# Designing a minibinder against the transcriptional regulator EthR

The target, the HTH-type transcriptional regulator EthR from Ruegeria (possibly one domain of it): MADVADDKRQQAILDSAFRAFATYGFRKTSMDDIAQGAGMSRPAVYLHFKNKEAIVTKLTELYYAAKSVAVAAALTKPGSVSDVFKGAVQAQTEGMATILASPHGLEMLDTTKSMSSEIISRGEAELARLYAEWLSREDQAGRVRLQAEADETAKTITATLKGLKASAIGAEEYETRVAQFAALVGAGLEVR

The starting design, a minibinder of 63 residues: MFLRFLLLNIYLSLKRSNSSSGGDDDDEEIEETIEEAREVIRQVFGDDEEILEEFDEAVAEYQ

Backbone model:
């Protein structure tokens, strides 16, 4: 039972919070700041989110939901195994370089890690499931050469991409590492 | 804006997946990618006309 006006207020809160966290950092942003940026009273914001941590959790949830659907769509595209895999990795990683380039991008990622660990764990598991199902299909069709079980290979893929996000010194290094990873794995998966 | 950030990321990922290499897509390819992105947005956010309108505005501004 989604109320259109209620959804619009929630979106305004999420937009205000994201902007404030990116500009001033999580610690320095108050619920009052978020309310002002959303054009709402403080009590109205509290009807939707009990604290900043709940807002971070919702932002993280939406981020992973969007990535899961985009990756699922990319994995249905026609093309070589290598091209399809590169497209899926691109779908999963789109926008992260922008976050890493922002003044408080690393603080935002550290905050999400500490406050949204359960949502992150579920989101990573869903991404791994998508890759595992794709790998299994392509292996059964003879188009992919696996050296381990599909689910173990998928876990390696998602764990590596998560690690590249955590270890990147900046947006350019992140993009370089992701492209290198996608090319190496994509080529290694191809039969013939 | 976070909403527009997510919506544009969906579009851009599909655009790059549908394009071979550099160069401008023609209007027909752009419209096909937009409609594909709208379907992904519906899966994530539901059939919400205001979110889809926000997406259309974000893509128009990006062009």
């Amino acid at each position: 039972m989604a109320d259109v006006a209620d959804d619009k207020r929630q979106q305004a809160i999420l937009d205000s919070a994201f902007r404030a966290f990116a500009t001033y950092g999580f610690r320095k942003t108050s619920m009052d700041d978020i309310a002002q940026g959303a054009g709402m009273s403080r009590p109205a914001v509290y009807l939707h989110f009990k604290n900043k941590e709940a807002i971070v959790t919702k932002l993280t949830e939406l981020y992973y939901a969007a990535k899961s659907v985009a990756v699922a769509a990319a994995l249905t595209k026609p093309g070589s195994v290598s091209d399809v895999f590169k497209g899926a990795v691109q779908a999963q990683t789109e926008g992260m370089a922008t976050i890493l380039a922002s003044p408080h991008g690393l603080e935002m990622l550290d905050t999400t890690k500490s406050m949204s660990s359960e949502i992150i764990s579920r989101g990573e598991a869903e991404l791994a499931r998508l890759y595992a199902e794709w790998l299994s299909r392509e292996d059964q069709a003879g188009r992919v050469r696996l050296q381990a079980e599909a689910d173990e290979t998928a876990k390696t893929i998602t764990a590596t991409l998560k690690g590249l996000k955590a270890s990147a010194i900046g947006a350019e290094e992140y993009e370089t590492r992701v492209a290198q990873f996608a090319a190496l794995v994509g080529a290694g998966l191809e039969v013939r | 804006m976070f909403l527009r950030f997510l919506l544009l990321n969906i579009y851009l990922s599909l655009k790059r997946s549908n394009s071979s290499s550099g160069g401008d897509d023609d209007d027909e390819e752009i419209e096909e990618t937009i409609e594909e992105a709208r379907e992904v947005i519906r899966q994530v956010f539901g059939d919400d006309e205001e979110i889809l309108e926000e997406f259309d505005e974000a893509v128009a501004e990006y062009q």

The site on the target was mostly helical. It included V4, D7, K8, Q11, L14, D15 and F18 near the N-terminus, a largely nonpolar stretch from L59 to A74, and G87, Q90, A91, T98 and I99 farther along the chain. The target's K77, E94 and G95 lay in loops.

All structures and effects on binding described here came from a structure prediction model, so they are plausible estimates and not measurements. Each variant was made from the best design so far, called the incumbent, and was compared with it. The first incumbent was the starting design, which the model could not place on the target with confidence.

## Side chains along helices 1 and 2

The first variant carried F2→L, at the beginning of the binder's helix 1. It was a predicted loss and was set aside. Leucine kept the position hydrophobic but gave up the broad, flat face of an aromatic ring. That surface may have mattered, although neither design had a reliable pose in which to check the idea.

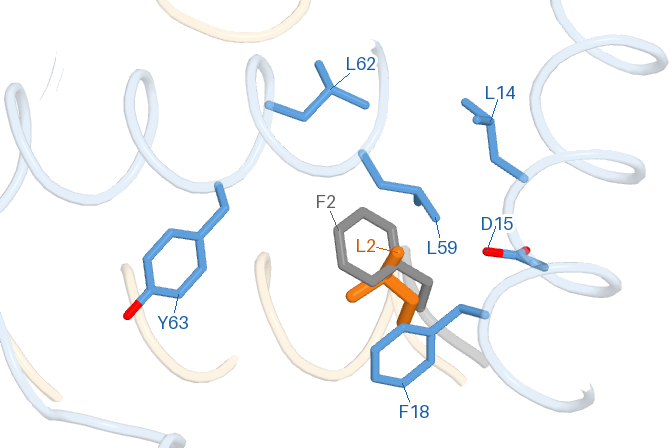
The binder's F2→L beside target residues D15, F18, L59 and L62, with the old side chain gray, the new one orange and the target's residues blue. Here and below, any dashes link polar atoms that lie close in one sampled model; some don't hold up in repeat predictions, and the text doesn't count them.

Q43→I, in the binder's helix 2, left the score essentially unchanged. A flexible polar amide became a branched hydrocarbon, which can be useful against a nonpolar surface. The binder's placement remained uncertain, however, and the incumbent kept Q43.

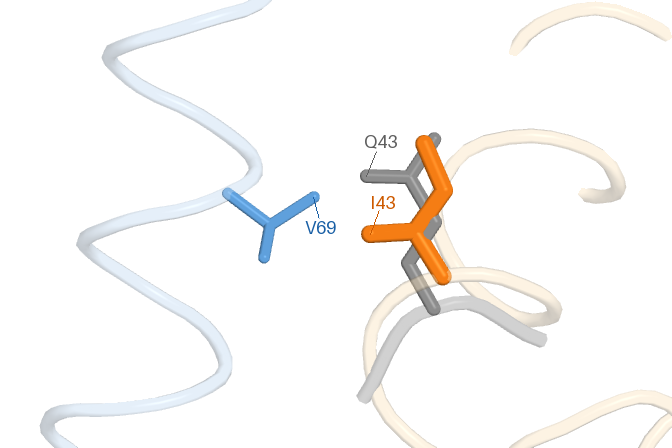
The binder's Q43→I near the target's V69.

The next variant combined L6→Y in helix 1 with Q43→T in helix 2, and it was less likely to bind, by the model. Tyrosine added bulk and a hydroxyl group, while threonine was shorter than glutamine and less suited to a helix. With two mutations and no dependable pose, the loss could not be assigned to either. Both were dropped.

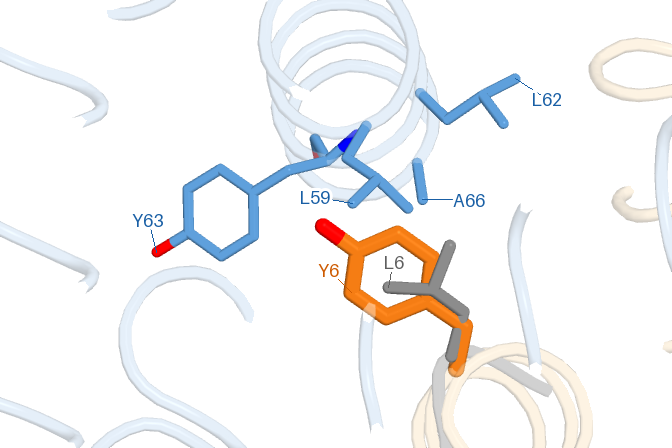
The binder's L6→Y among target residues L59, L62, Y63 and A66.

L6→E, made alone, was inferior by the score and was discarded. It put a negative charge into a run of hydrophobic residues on the binder's helix 1. A carboxylate is costly to bury without a partner, so the position may have needed a nonpolar side chain. Again there were no trustworthy contacts to support the inference.

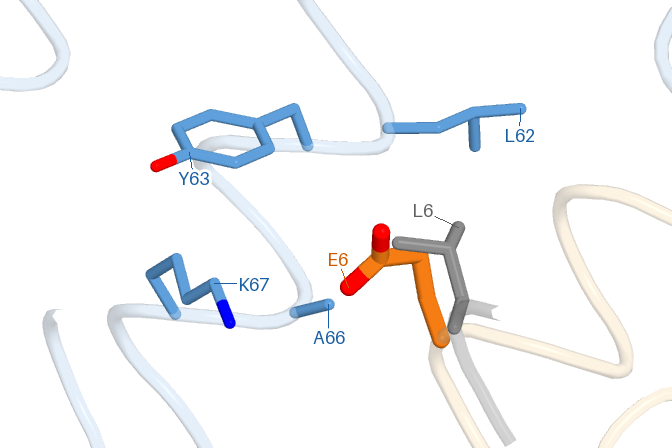
The binder's L6→E with target residues L62, Y63, A66 and K67.

Pairing L6→F in helix 1 with V44→A in helix 2 gave a predicted loss. Both positions stayed nonpolar, but one grew and the other shrank. The ring may have fitted poorly, or alanine may have left a gap; the unsettled pose could not distinguish these possibilities. The binder retained L6 and V44.

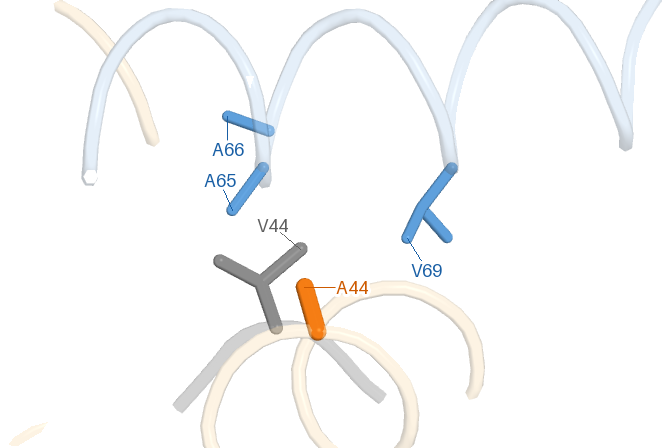
The binder's V44→A near target residues A65, A66 and V69.

A variant with F5→I in helix 1 and E36→L in helix 2 was less likely to bind, by the model. It removed an aromatic ring and a negative charge together. Neither it nor the incumbent docked convincingly, so contacts offered no explanation, and neither mutation was kept.

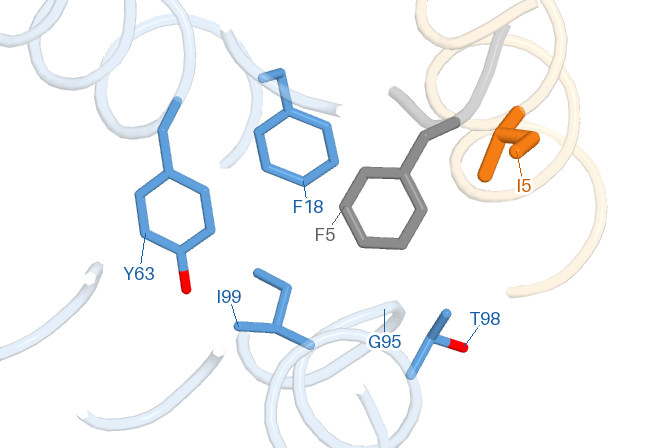
The binder's F5→I with target residues F18, Y63, G95, T98 and I99.

## Helix 1 and the polar edges of the site

L12→K, midway along the binder's helix 1, brought a predicted gain. The model now placed the binder with confidence, and K12 lay against the target's E94. Lysine offers a long hydrocarbon stem and a positive tip, a reasonable match for an acidic neighbor, although the modelled contact was packing and not a salt bridge. Removing a leucine from a very hydrophobic helix may also have helped to single out one binding face. This variant became the incumbent.

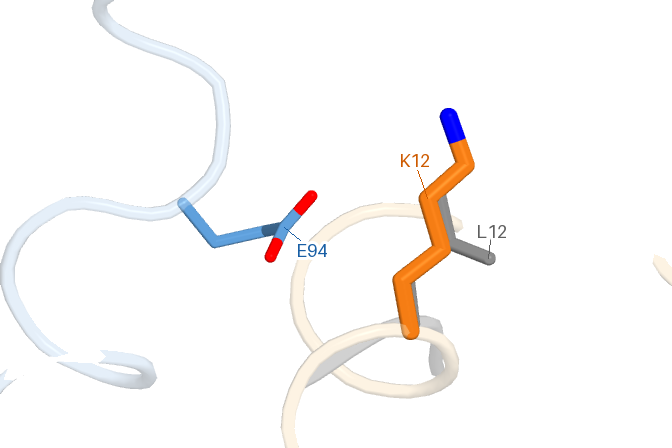
The binder's L12→K next to the target's E94.

With S17→N, toward the far end of helix 1, the predicted likelihood of binding stayed about level. The binder's serine had only grazed the target's K77, whereas the longer asparagine rested against the target's G87. One small contact thus replaced another, apparently of similar value, and S17 was retained.

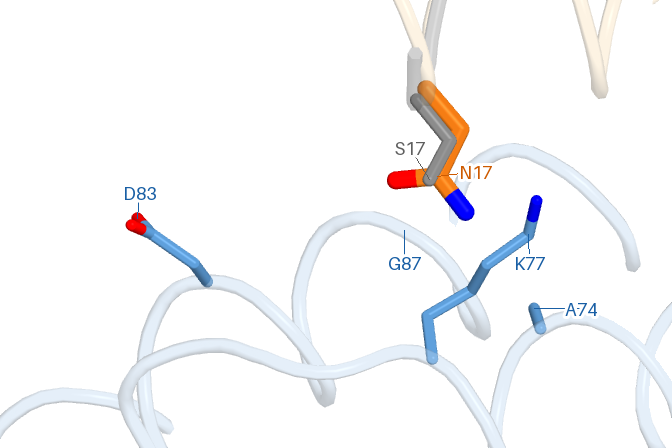
The binder's S17→N with target residues A74, K77, D83 and G87.

F5→S in helix 1, together with E50→A in helix 3, made no appreciable difference to the score. The contacts nevertheless changed considerably. The binder's F5 had packed against the target's F18, G95, T98 and I99, while serine held no consistent contact. The binder's E50 had lain against the target's K8 and formed a salt bridge with it, while alanine touched the target's D7 instead.

The binder also shifted on the site. Its L6 and I10 gained contacts with the target's A66 and V69, respectively, and its N9 formed a hydrogen bond to the backbone of the target's A91. Meanwhile, the binder's K12 left the target's E94, its S13 left the target's A91, and its N18 lost a hydrogen bond to the target's K77. The new contacts may have offset the lost ones, so the tie did not show that F5 or E50 was idle in the original pose. The incumbent kept both.

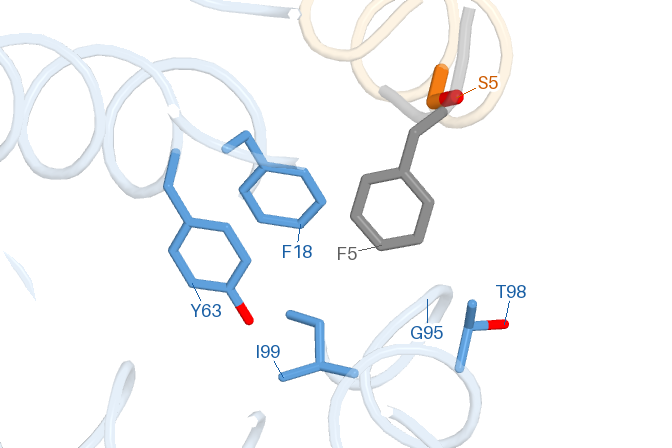
The binder's F5→S with target residues F18, G95, T98 and I99.

S13→P, in helix 1, produced a large predicted loss and was rejected. The binder's serine had sat against the target's A91 and E94; with proline, the model could no longer settle on a pose. Proline lacks the backbone NH needed for helical hydrogen bonding, and its ring is bulkier than serine. It probably distorted the helix or crowded a close approach to the target.

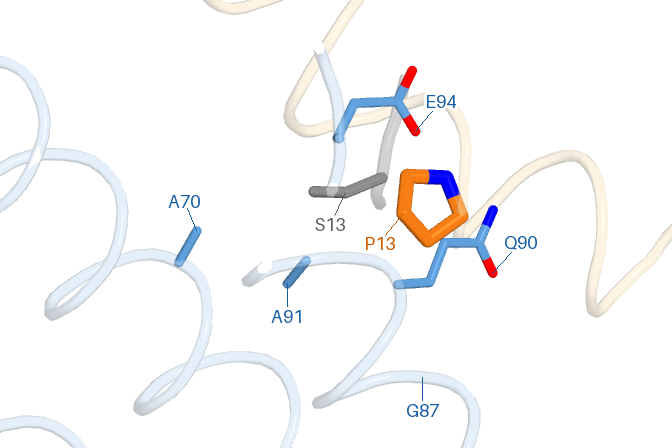
The binder's S13→P, laid onto the earlier design's pose, with target residues G87, Q90, A91 and E94.

M1→S, at the binder's nonhelical N-terminus, was combined with F2→Y in helix 1. This variant was superior by the score and became the incumbent. Methionine had packed against the target's D15, which serine only brushed. Tyrosine preserved what phenylalanine had done, packing against the target's D15, F18, L59 and L62 and hydrogen bonding to D15 through its own backbone. It also added a hydrogen bond to the backbone of the target's L59.

A ring that fills a nonpolar patch while its hydroxyl finds a partner is a plausible source of the gain, and would agree with the earlier loss on changing to leucine. The two mutations were not separated, however, so S1 may also have contributed.

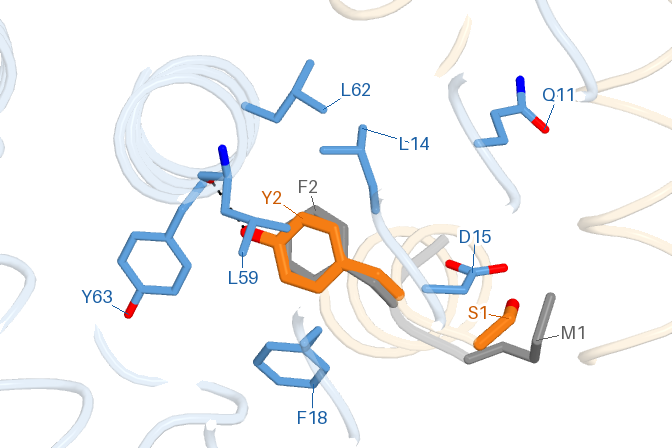
The binder's F2→Y and M1→S with target residues D15, F18, L59 and L62.

## Helices 2 and 3 and the middle of helix 1

After E36→Q in helix 2, the design was less likely to bind, by the model. The binder's glutamate had formed a salt bridge with the target's K77, but glutamine made only a glancing contact with it. Because the two side chains are nearly the same size, the missing charge was the likely cause. The earlier variant containing E36→L had also lacked this charge and lost, though it carried a second mutation. E36 stayed.

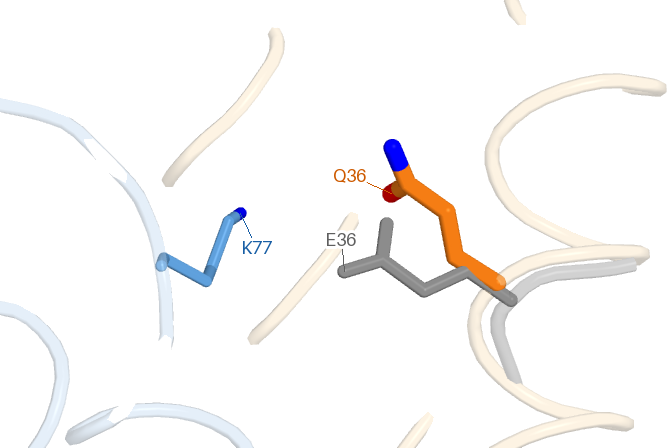
The binder's E36→Q beside the target's K77.

E50→D, in helix 3, was neither a predicted gain nor a predicted loss. The binder's aspartate was one methylene group shorter than glutamate, yet it maintained the salt bridge with the target's K8. A flexible lysine can presumably reach either acid. The incumbent remained as it was.

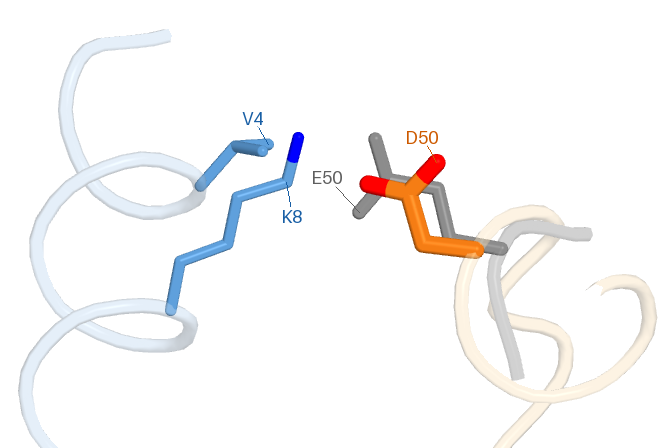
The binder's E50→D near the target's V4 and K8.

V40→L, in helix 2, gave a large predicted gain and was carried forward. The binder's valine had touched the target's V69, whereas leucine covered both V69 and A73. Elsewhere, the binder's I10 gained packing on the target's A66, and its S17 on the target's K77. The binder's S13 lost contact with the target's E94, and its V44 with the target's A66.

The small side chain of alanine leaves room on a helix surface, and leucine appears to have had the reach to use it. Leucine also favors a helical backbone more than valine does, which may have added to the effect.

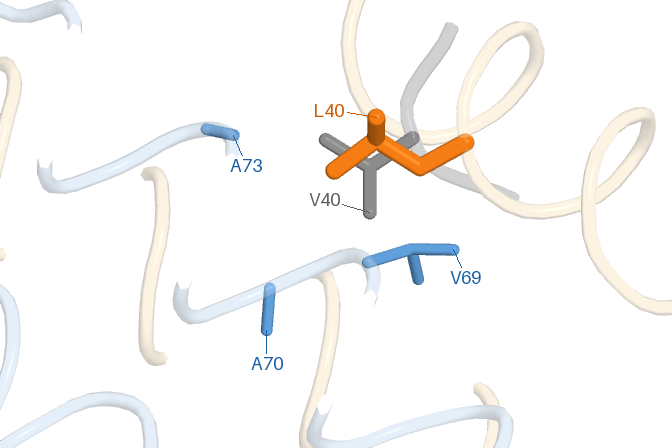
The binder's V40→L against target residues V69, A70 and A73.

S13→D, in helix 1, was far inferior by the score and was not kept. The binder's serine had rested on the target's A91, but with aspartate the pose became unreliable. A larger, charged group was probably hard to accommodate against alanine and near the target's acidic E94. Since the chemically very different proline also caused a large loss, the simplest inference was that this spot needed a small, uncharged residue compatible with a helix.

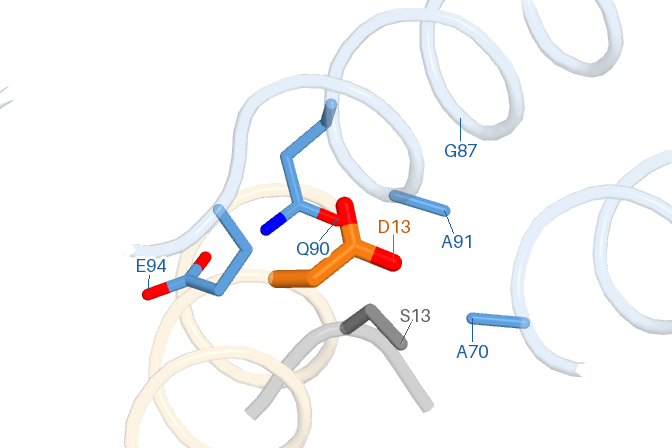
The binder's S13→D, laid onto the earlier design's pose, with target residues A70, G87, Q90, A91 and E94.

## The assembled interface

The best design overall carried M1→S, F2→Y, L12→K and V40→L: SYLRFLLLNIYKSLKRSNSSSGGDDDDEEIEETIEEARELIRQVFGDDEEILEEFDEAVAEYQ

It was far more likely to bind than the starting design, by the model, and its interface was predicted with confidence. Helix 1 ran from the target's Q11 and D15 to its K77, helix 2 covered the surface around the target's V69, and helix 3 reached the target's K8.

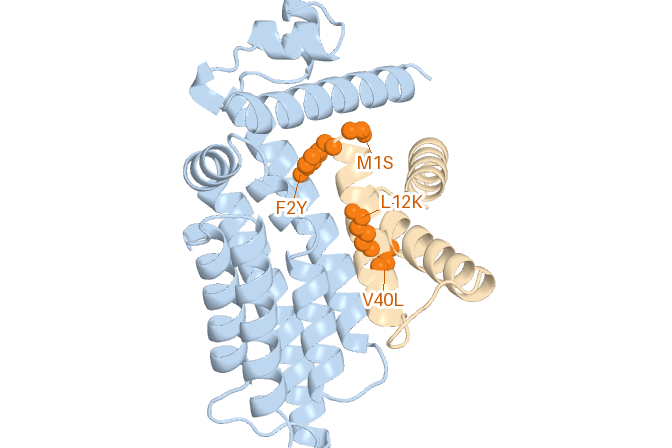
The whole final complex, with the target pale blue, the binder pale orange and the side chains that differ from the start as orange spheres.

## What EthR wants from a binder

The predictions favored nonpolar side chains fitted to the target's helices. At binder position 2, they favored an aromatic ring against the target's F18, L59 and L62, with tyrosine also able to hydrogen bond to the backbone of L59. At binder position 40, they strongly favored leucine, spanning the target's V69 and A73. The binder's L6 lay on the target's L62 and Y63, and every variant that replaced it lost, although only glutamate was tested alone. The binder's F5, I10 and V44 extended the packing, but none was shown to be essential.

Around this surface, the predictions favored complementary charges: lysine at binder position 12 beside the target's E94, and an acid at position 36 for the target's K77. The binder's R16 also formed a salt bridge with the target's E94, though it was never varied. Either acid served at binder position 50 opposite the target's K8, and positions 17 and 43 tolerated the single mutations tried.

Above all, the predictions favored keeping a small, neutral serine at binder position 13, against the target's A91. The changes to avoid were proline or aspartate there, followed by glutamate at position 6, leucine at position 2 and removal of the charge at position 36.